Client: The binder covers a helical face and neighbouring strands of an IraD/Gp25-like domain-containing protein. What is that surface like?

Target: MLSGTNRVTGRPLSGLDHLKQSVADILNTPIGSRVIRRTYGSKLPRLIDAPWSPDLRLDVIAATGEALDRWESRIEVTRVATYHAFEDGKAQVMVDVEGNYLPTGEPIKLEGIKIL

Starting minibinder: SMSKKEILNKLQELMNELAEGVEFHGNGKEELRLIEQFSKLLKSILSLIDEIEDMSEEEYEENAEEMEEKFKEQIKKAKKFKKKWKKFQKKNQ

Here is the predicted structure of the unmutated complex.
């Protein structure tokens, strides 16, 4: 139910990793970039072109909530947080998502989702 | 009256206080709209910081009363928004 296949390695994914991959895909797909489902994705890729700032942090939170509400029906989002981290030699916008996984009703945490 | 350094420090403290710990708690589109309004308030404070930083010490001193009035207005807006945010969070506990 929560399992899938990692697109990079081909190995089986845990349930959280599969959902996390879906969430990352939604957040990292610019709205309007798909030929089919042109409204799919989020505002995030265009927002994070700007330098990191407290106001951008809040815009990222709002855009994440909107995109997941629209496109990831398996999770009822209960918390979105964001932060800036230095990872793999570059600055990265990171998003943490908490919610209820609706197929099981269990709480879940998807932490460290990289934007771009 | 406040010096240029003092007012900039207080504006920075206000931004940090307002932004600290703000998260989305899953309370629907009204919560997302409030977070966007918070972001607009922070952008307004940043604009005032930029205006003051661009002044020389002499320019600031010539305009200190006006800048202090702008600072007081930002404090007033921040207090109103913090009350609105707290009310929203209590209503949605």
């Amino acid at each position: 139910m929560l399992s899938g296949t990692n697109r990079v390695t081909g190995r089986p994914l845990s349930g959280l990793d599969h959902l996390k991959q879906s969430v990352a895909d939604i957040l990292n797909t610019p709205i309007g970039s798909r030929v089919i489902r042109r409204t799919y994705g989020s505002k995030l890729p265009r927002l994070i072109d700007a330098p990191w700032s407290p106001d951008l942090r809040l815009d990222v939170i709002a855009a994440t909530g909107e995109a997941l509400d629209r496109w990831e029906s398996r999770i009822e989002v209960t918390r979105v947080a964001t932060y800036h981290a230095f990872e793999d030699g570059k600055a990265q916008v990171m998003v943490d998502v908490e919610g209820n996984y609706l197929p099981t009703g269990e709480p879940i945490k998807l932490e460290g989702i990289k934007i771009l | 009256s406040m010096s240029k350094k003092e007012i900039l420090n207080k504006l920075q403290e206000l931004m940090n206080e307002l932004a600290e710990g703000v998260e989305f708690h899953g309370n629907g589109k009204e919560e997302l709209r409030l977070i966007e309004q918070f972001s607009k308030l922070l952008k307004s404070i940043l604009s005032l910081i930029d205006e003051i930083e661009d002044m020389s010490e002499e320019e600031y001193e010539e305009n200190a009363e006006e800048m202090e009035e702008k600072f007081k207005e930002q404090i007033k807006k921040a207090k109103k928004f913090k009350k609105k945010w707290k009310k929203f969070q209590k209503k949605n506990q």

Consultant: The target's helical face sets Pro54, Leu58, Ala62 and Gly65 among acidic residues and Arg57, with Val77 to Ala81 in strands alongside. Every structure and binding effect here comes from computation rather than experiment.

Client: Binder loop residue Val22 touches target Leu58 and hydrogen-bonds through its backbone to Arg57; Glu23 touches target Ala81 and salt-bridges Arg79. With Val22Glu and Glu23Lys, would the complex be more or less stable?

Consultant: Far less stable, by prediction, with no reliable pose. Charge beside Leu58 or repulsion from Arg79 could be responsible. The starting design remains the incumbent.

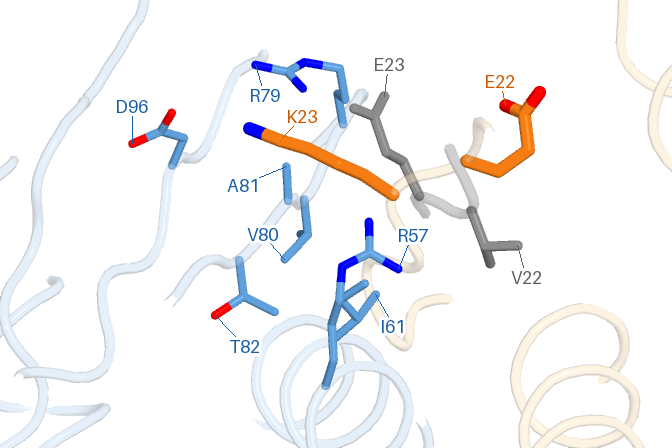
Val22Glu and Glu23Lys overlaid on the earlier pose near Arg57 and Arg79, with old side chains gray, new ones orange and target residues blue. These views use one predicted model apiece and draw its polar contacts as dashes; the text counts only contacts that most of the models share.

Client: Binder loop residue Phe24 touches target Gly65, Val77 and Val80; Glu36, in helix 2, touches target Ala62 near Glu66. Would the Phe24Tyr, Glu36Lys variant bind less well than the incumbent?

Consultant: No, it is predicted to bind far better, and becomes the incumbent. Tyr24 keeps the packing and a backbone hydrogen bond to Val80, adding a hydrogen bond to target Asp69. Lys36 replaces likely repulsion with a salt bridge to Glu66, despite lying near target Lys43. Either mutation or both could explain the gain.

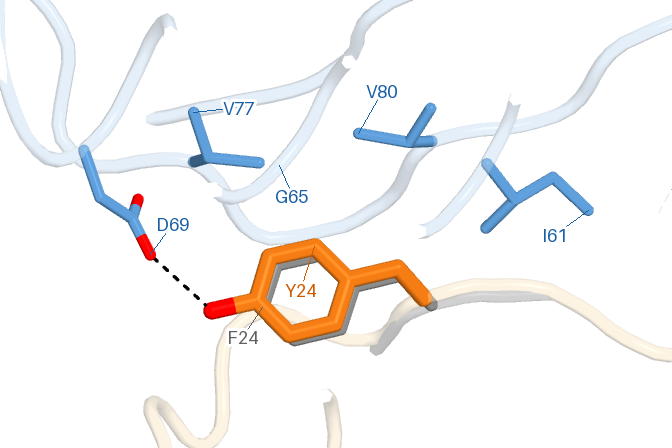
Phe24Tyr among target Gly65, Asp69, Val77 and Val80.

Client: Met15, in binder helix 1, rests on target Pro54. Briefly: Met15Leu and binding?

Consultant: Essentially no predicted effect, so Met15 stays. Leucine also reaches Pro54, apparently supplying similar nonpolar contact.

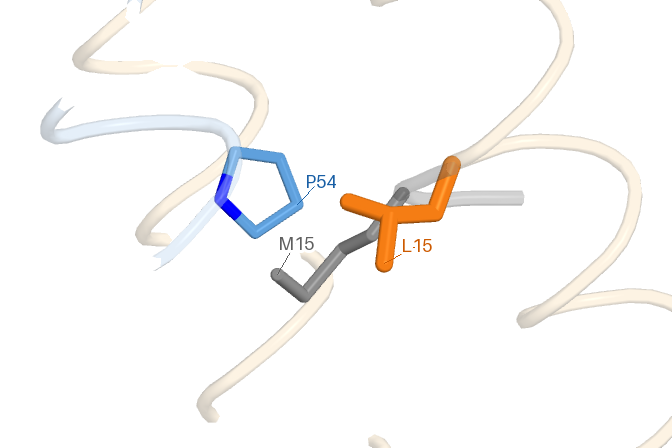
Met15Leu beside target Pro54.

Client: Binder Val22 meets target Leu58, and Tyr24 bonds to target Asp69. What is the net effect of Val22Ser with Tyr24Leu?

Consultant: A large predicted loss in binding, with no dependable placement. Serine offers less nonpolar surface, and leucine lacks tyrosine's ring and hydroxyl; either could matter.

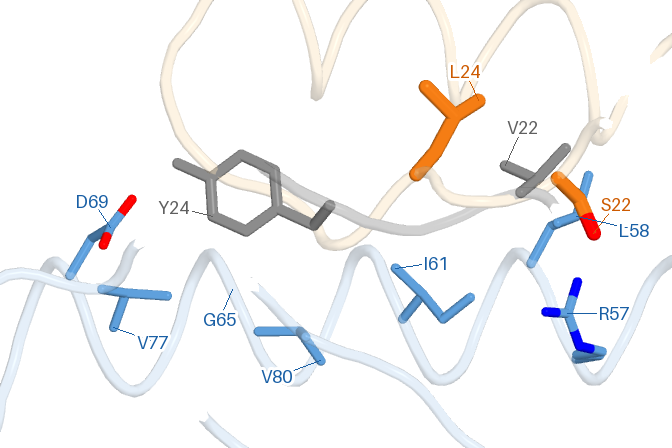
Val22Ser and Tyr24Leu overlaid on the earlier pose near target Leu58, Asp69 and Val80.

Client: In binder helix 2, Phe38 touches target Leu58, while Ser39 hydrogen-bonds to target Asp59 and the Asp55 backbone. Do Phe38Gln and Ser39Gln reduce affinity?

Consultant: Yes, predicted affinity falls sharply. Both glutamines touch Leu58, and Gln39 bonds to Asp55, but binder Ala19 and Leu42 lose target Pro54, and binder Lys43 loses its salt bridge to Asp59. Added polarity at 38 or length at 39 may unsettle the helix.

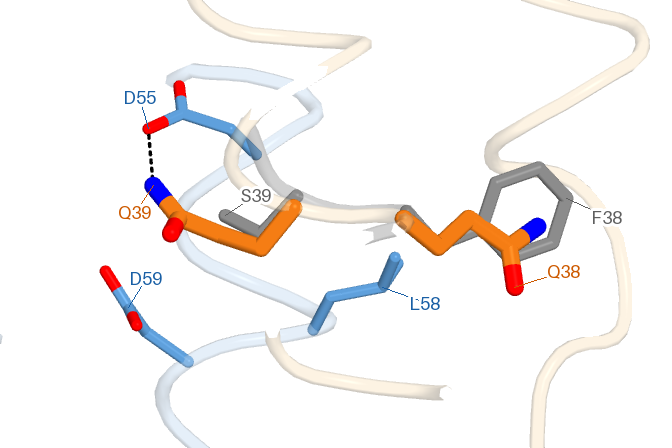
Phe38Gln and Ser39Gln near target Asp55, Leu58 and Asp59.

Client: Binder Tyr24 and Ser39 bond to target Asp69 and Asp59, respectively. What is the expected outcome of Tyr24Leu with Ser39Tyr?

Consultant: Likely much impaired relative to the incumbent. No convincing complex emerges, perhaps because a ring is lost at 24 or crowded in at 39.

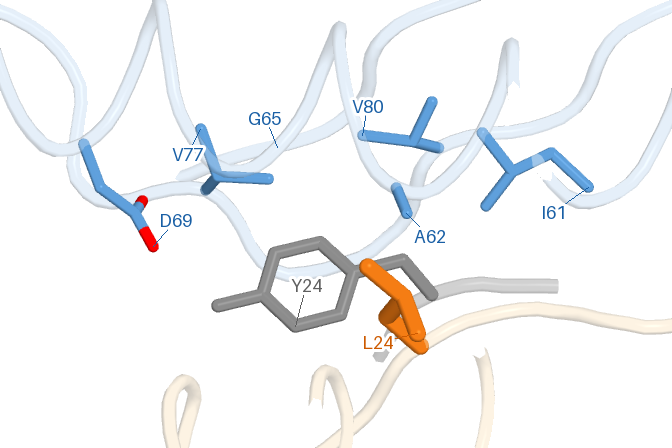
Tyr24Leu overlaid on the earlier pose near target Gly65, Asp69 and Val80.

Client: Leu32, in binder helix 2, covers target Ala62, Gly65 and Glu66, while Val22 meets target Leu58. Would Val22Arg with Leu32Ala make the complex more or less stable?

Consultant: Much less stable in the prediction, with the pose unresolved. Arginine might repel target Arg57, and alanine may leave a gap over the target helix.

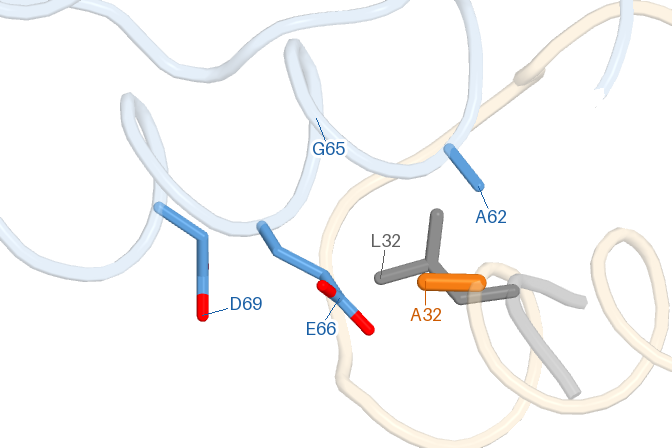
Leu32Ala facing target Ala62, Gly65 and Glu66.

Client: Take binder Val22, on target Leu58, and Ser39, bonded to target Asp55 and Asp59. Would the Val22Ile, Ser39Asn variant bind less well?

Consultant: Yes, far less well by computation, and its position is uncertain. Both mutations add only a little bulk, suggesting that at least one site is tight.

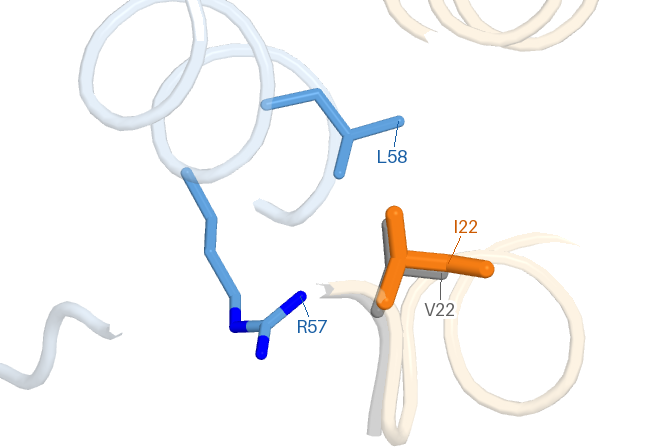
Val22Ile beside target Arg57 and Leu58.

Client: Gly21, in the binder loop, just grazes target Arg57. Briefly: Gly21Tyr and binding?

Consultant: It greatly impairs predicted binding. Tyr21 finds no steady partner; binder Glu23 loses target Ala81, though Ser39 gains target Leu58. The loop may need glycine's backbone freedom.

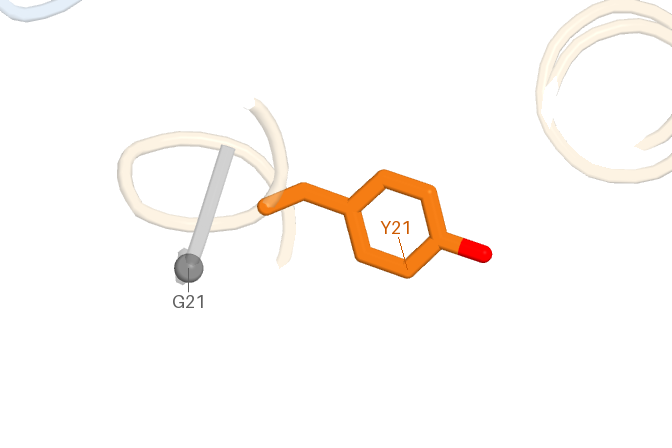
Gly21Tyr, with the old binder overlaid on the new pose and no target residue near enough to draw.

Client: Ala19, in binder helix 1, touches target Pro54 and bonds through its backbone to Arg57. What is the net effect of Ala19Thr?

Consultant: A net loss in modelled binding. Thr19 keeps Pro54 but loses the Arg57 bond, possibly because its branched side chain shifts the backbone.

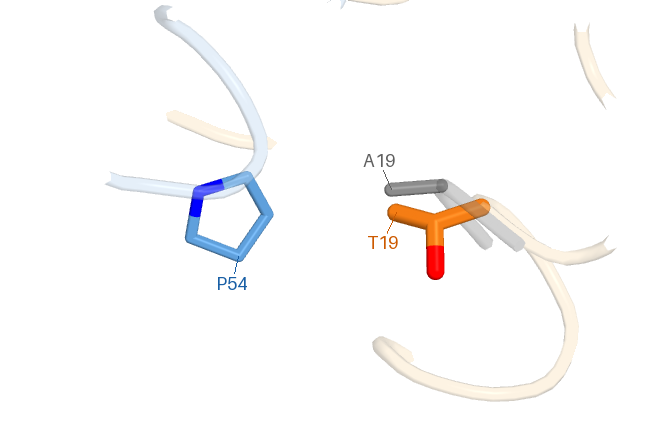
Ala19Thr beside target Pro54.

Client: Binder loop residue Gly26 lightly brushes target Val77 and Thr78. Does Gly26Phe reduce affinity?

Consultant: Yes, computed affinity drops steeply, with no trustworthy pose. A ring may crowd the target strand or distort the loop.

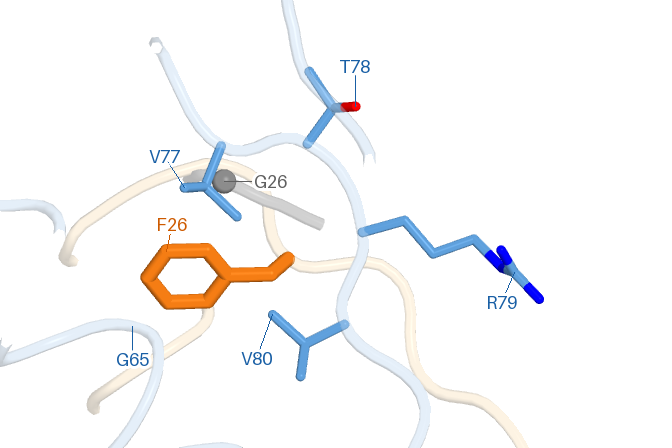
Gly26Phe near target Val77, Thr78 and Arg79.

Client: Leu42, in binder helix 2, lies against target Pro54, Asp55 and Leu58, the last shared with Val22. What do you expect from Val22Ser with Leu42Glu?

Consultant: Binding is likely far weaker than the incumbent's, and the prediction settles on no arrangement. Both mutations remove nonpolar surface, and glutamate could also repel Asp55.

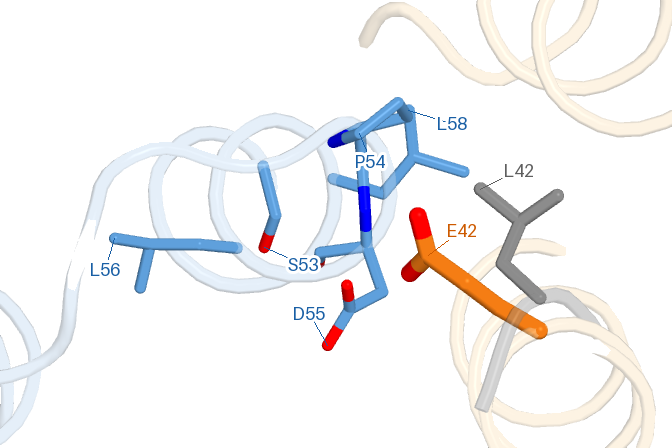
Leu42Glu overlaid on the earlier pose near target Pro54, Asp55 and Leu58.

Client: Binder Gly26 skims target Thr78, and Leu42 meets target Pro54 and Leu58. With Gly26Ile and Leu42Trp, is the complex more or less stable?

Consultant: Far less stable, as modelled, and without a clear pose. Extra bulk could obstruct either site.

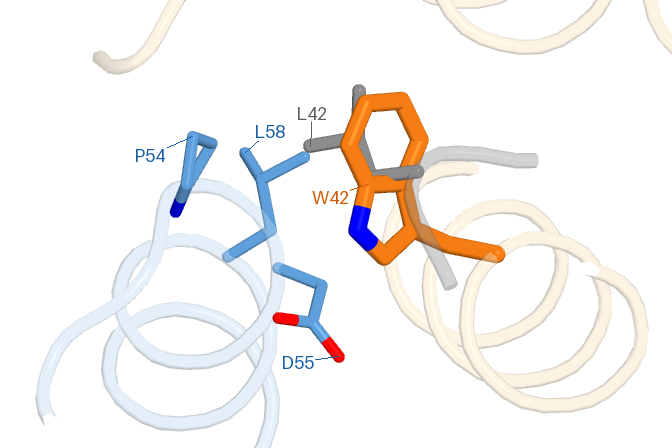
Leu42Trp near target Pro54, Asp55 and Leu58.

Client: The binder's own Lys43, in helix 2, touches target Asp55 and salt-bridges Asp59. Would the Lys43Asn variant bind less well?

Consultant: Yes, it is predicted to bind far less well. Asn43 hydrogen-bonds to Asp55, but the salt bridge goes. Elsewhere, Tyr24 loses its bond to target Asp69, while Lys36 gains packing against target Glu66. A short, neutral side chain probably suits this acidic patch less.

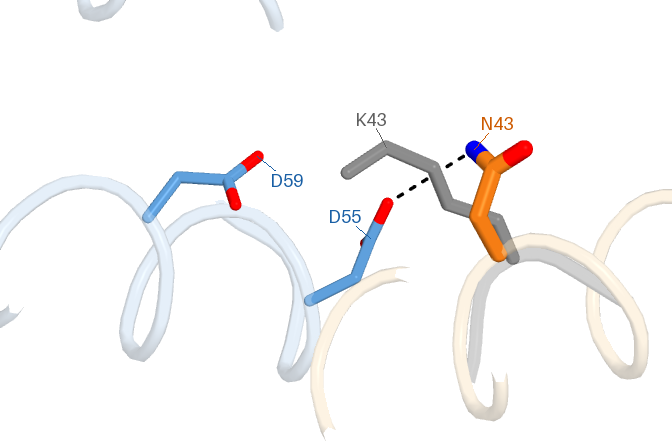
Lys43Asn beside target Asp55 and Asp59.

Client: Binder Met15 touches target Pro54; Lys36 touches target Ala62 and pairs with Glu66. Briefly: Met15Ile plus Lys36Asn and binding?

Consultant: Little or no predicted effect, so the incumbent stays. Ile15 keeps Pro54, though binder Ala19 loses it, and Asn36 hydrogen-bonds to Glu66. The salt bridge thus seems dispensable, at least in this pairing.

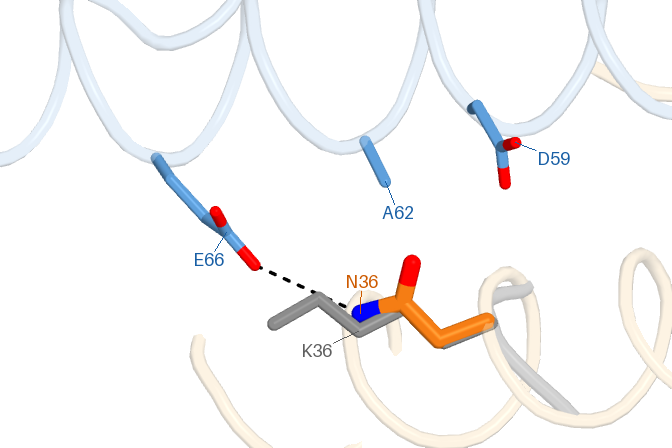
Lys36Asn near target Ala62 and Glu66.

Client: Binder Leu42 nestles against target Pro54, Asp55 and Leu58. What is the net effect of Leu42Phe alone?

Consultant: A large computed loss in binding, with no assured placement. Hydrophobicity seems insufficient here; leucine's size and shape probably matter.

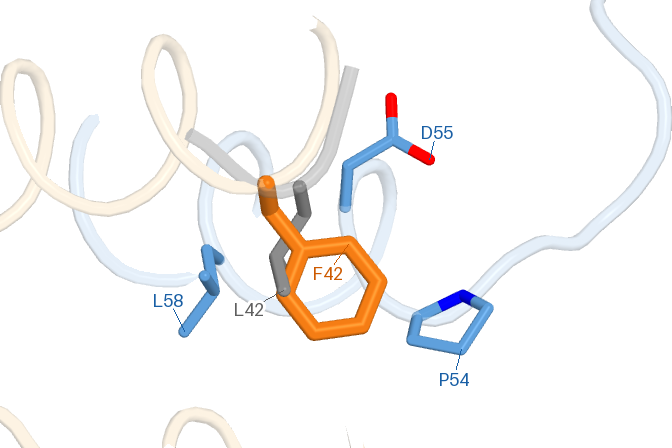
Leu42Phe near target Pro54, Asp55 and Leu58.

Client: Binder Phe38 leans on target Leu58. Does Phe38Leu reduce affinity?

Consultant: No, predicted affinity increases, and this variant becomes the incumbent. Leu38 keeps Leu58, which binder Ser39 now touches too, although Ala19 loses target Pro54. A smaller nonpolar side chain may let helix 2 sit more snugly.

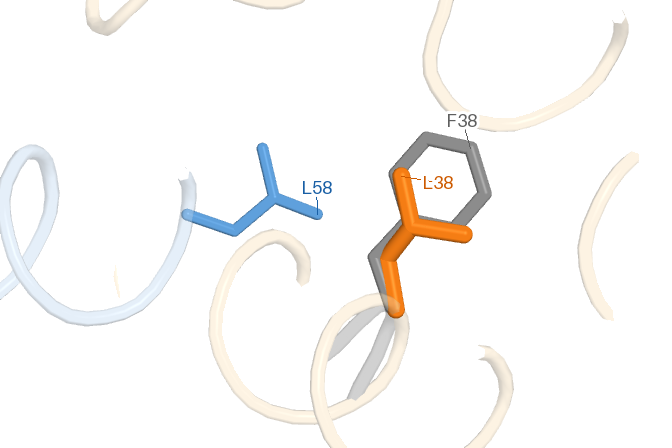
Phe38Leu beside target Leu58.

Client: Binder Val22 and Leu42 both contact target Leu58. What is the expected outcome of Val22Ser with Leu42Phe?

Consultant: Likely much impaired relative to the new incumbent. Phe42 retains leucine's partners, and Ser22 adds a hydrogen bond to target Arg57. However, Ser22 no longer reaches Leu58, and binder Ala19 loses its Arg57 bond. Lost packing, an awkward ring or both may outweigh the new bond.

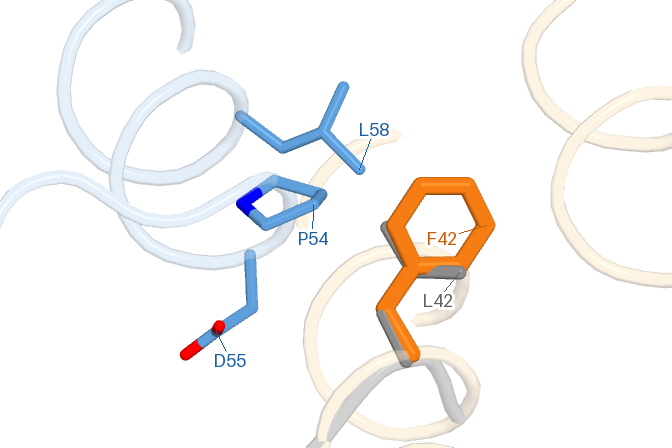
Leu42Phe against target Pro54, Asp55 and Leu58.

Client: Which design ranks highest overall?

Consultant: The variant carrying Phe24Tyr, Glu36Lys and Phe38Leu. It is predicted to bind far better than the start, with a confidently modelled interface.

Its sequence: SMSKKEILNKLQELMNELAEGVEYHGNGKEELRLIKQLSKLLKSILSLIDEIEDMSEEEYEENAEEMEEKFKEQIKKAKKFKKKWKKFQKKNQ

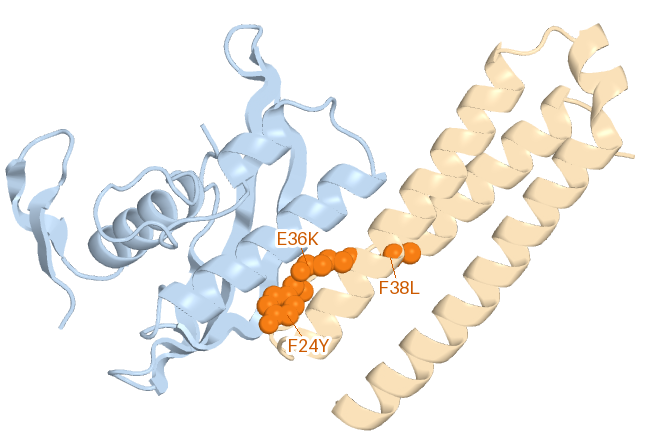
The whole final complex, with the target pale blue, the binder pale orange, and Phe24Tyr, Glu36Lys and Phe38Leu as orange spheres.

Client: What does this target want from a binder?

Consultant: The predictions favor moderately sized nonpolar side chains along the target helix: binder Val22, Ile35, Leu38 and Leu42 around target Leu58, and Leu32 over target Ala62 and Gly65. Ile35 is never varied, and Val22 and Leu32 change only in pairs, so their individual needs are less certain. Binder position 15 appears to accept methionine, leucine or isoleucine.

They also favor polar partners for the target's charges: binder Tyr24 for Asp69, Glu23 for Arg79, a small Ser39 and positive Lys43 for Asp55 and Asp59, and lysine or perhaps asparagine at 36 for Glu66. They argue against bulk at binder Gly21 and Gly26, threonine at 19 and aromatic rings at 42 and, from paired mutations only, against enlarging Ser39 or putting polar side chains at 22, 38 or 42.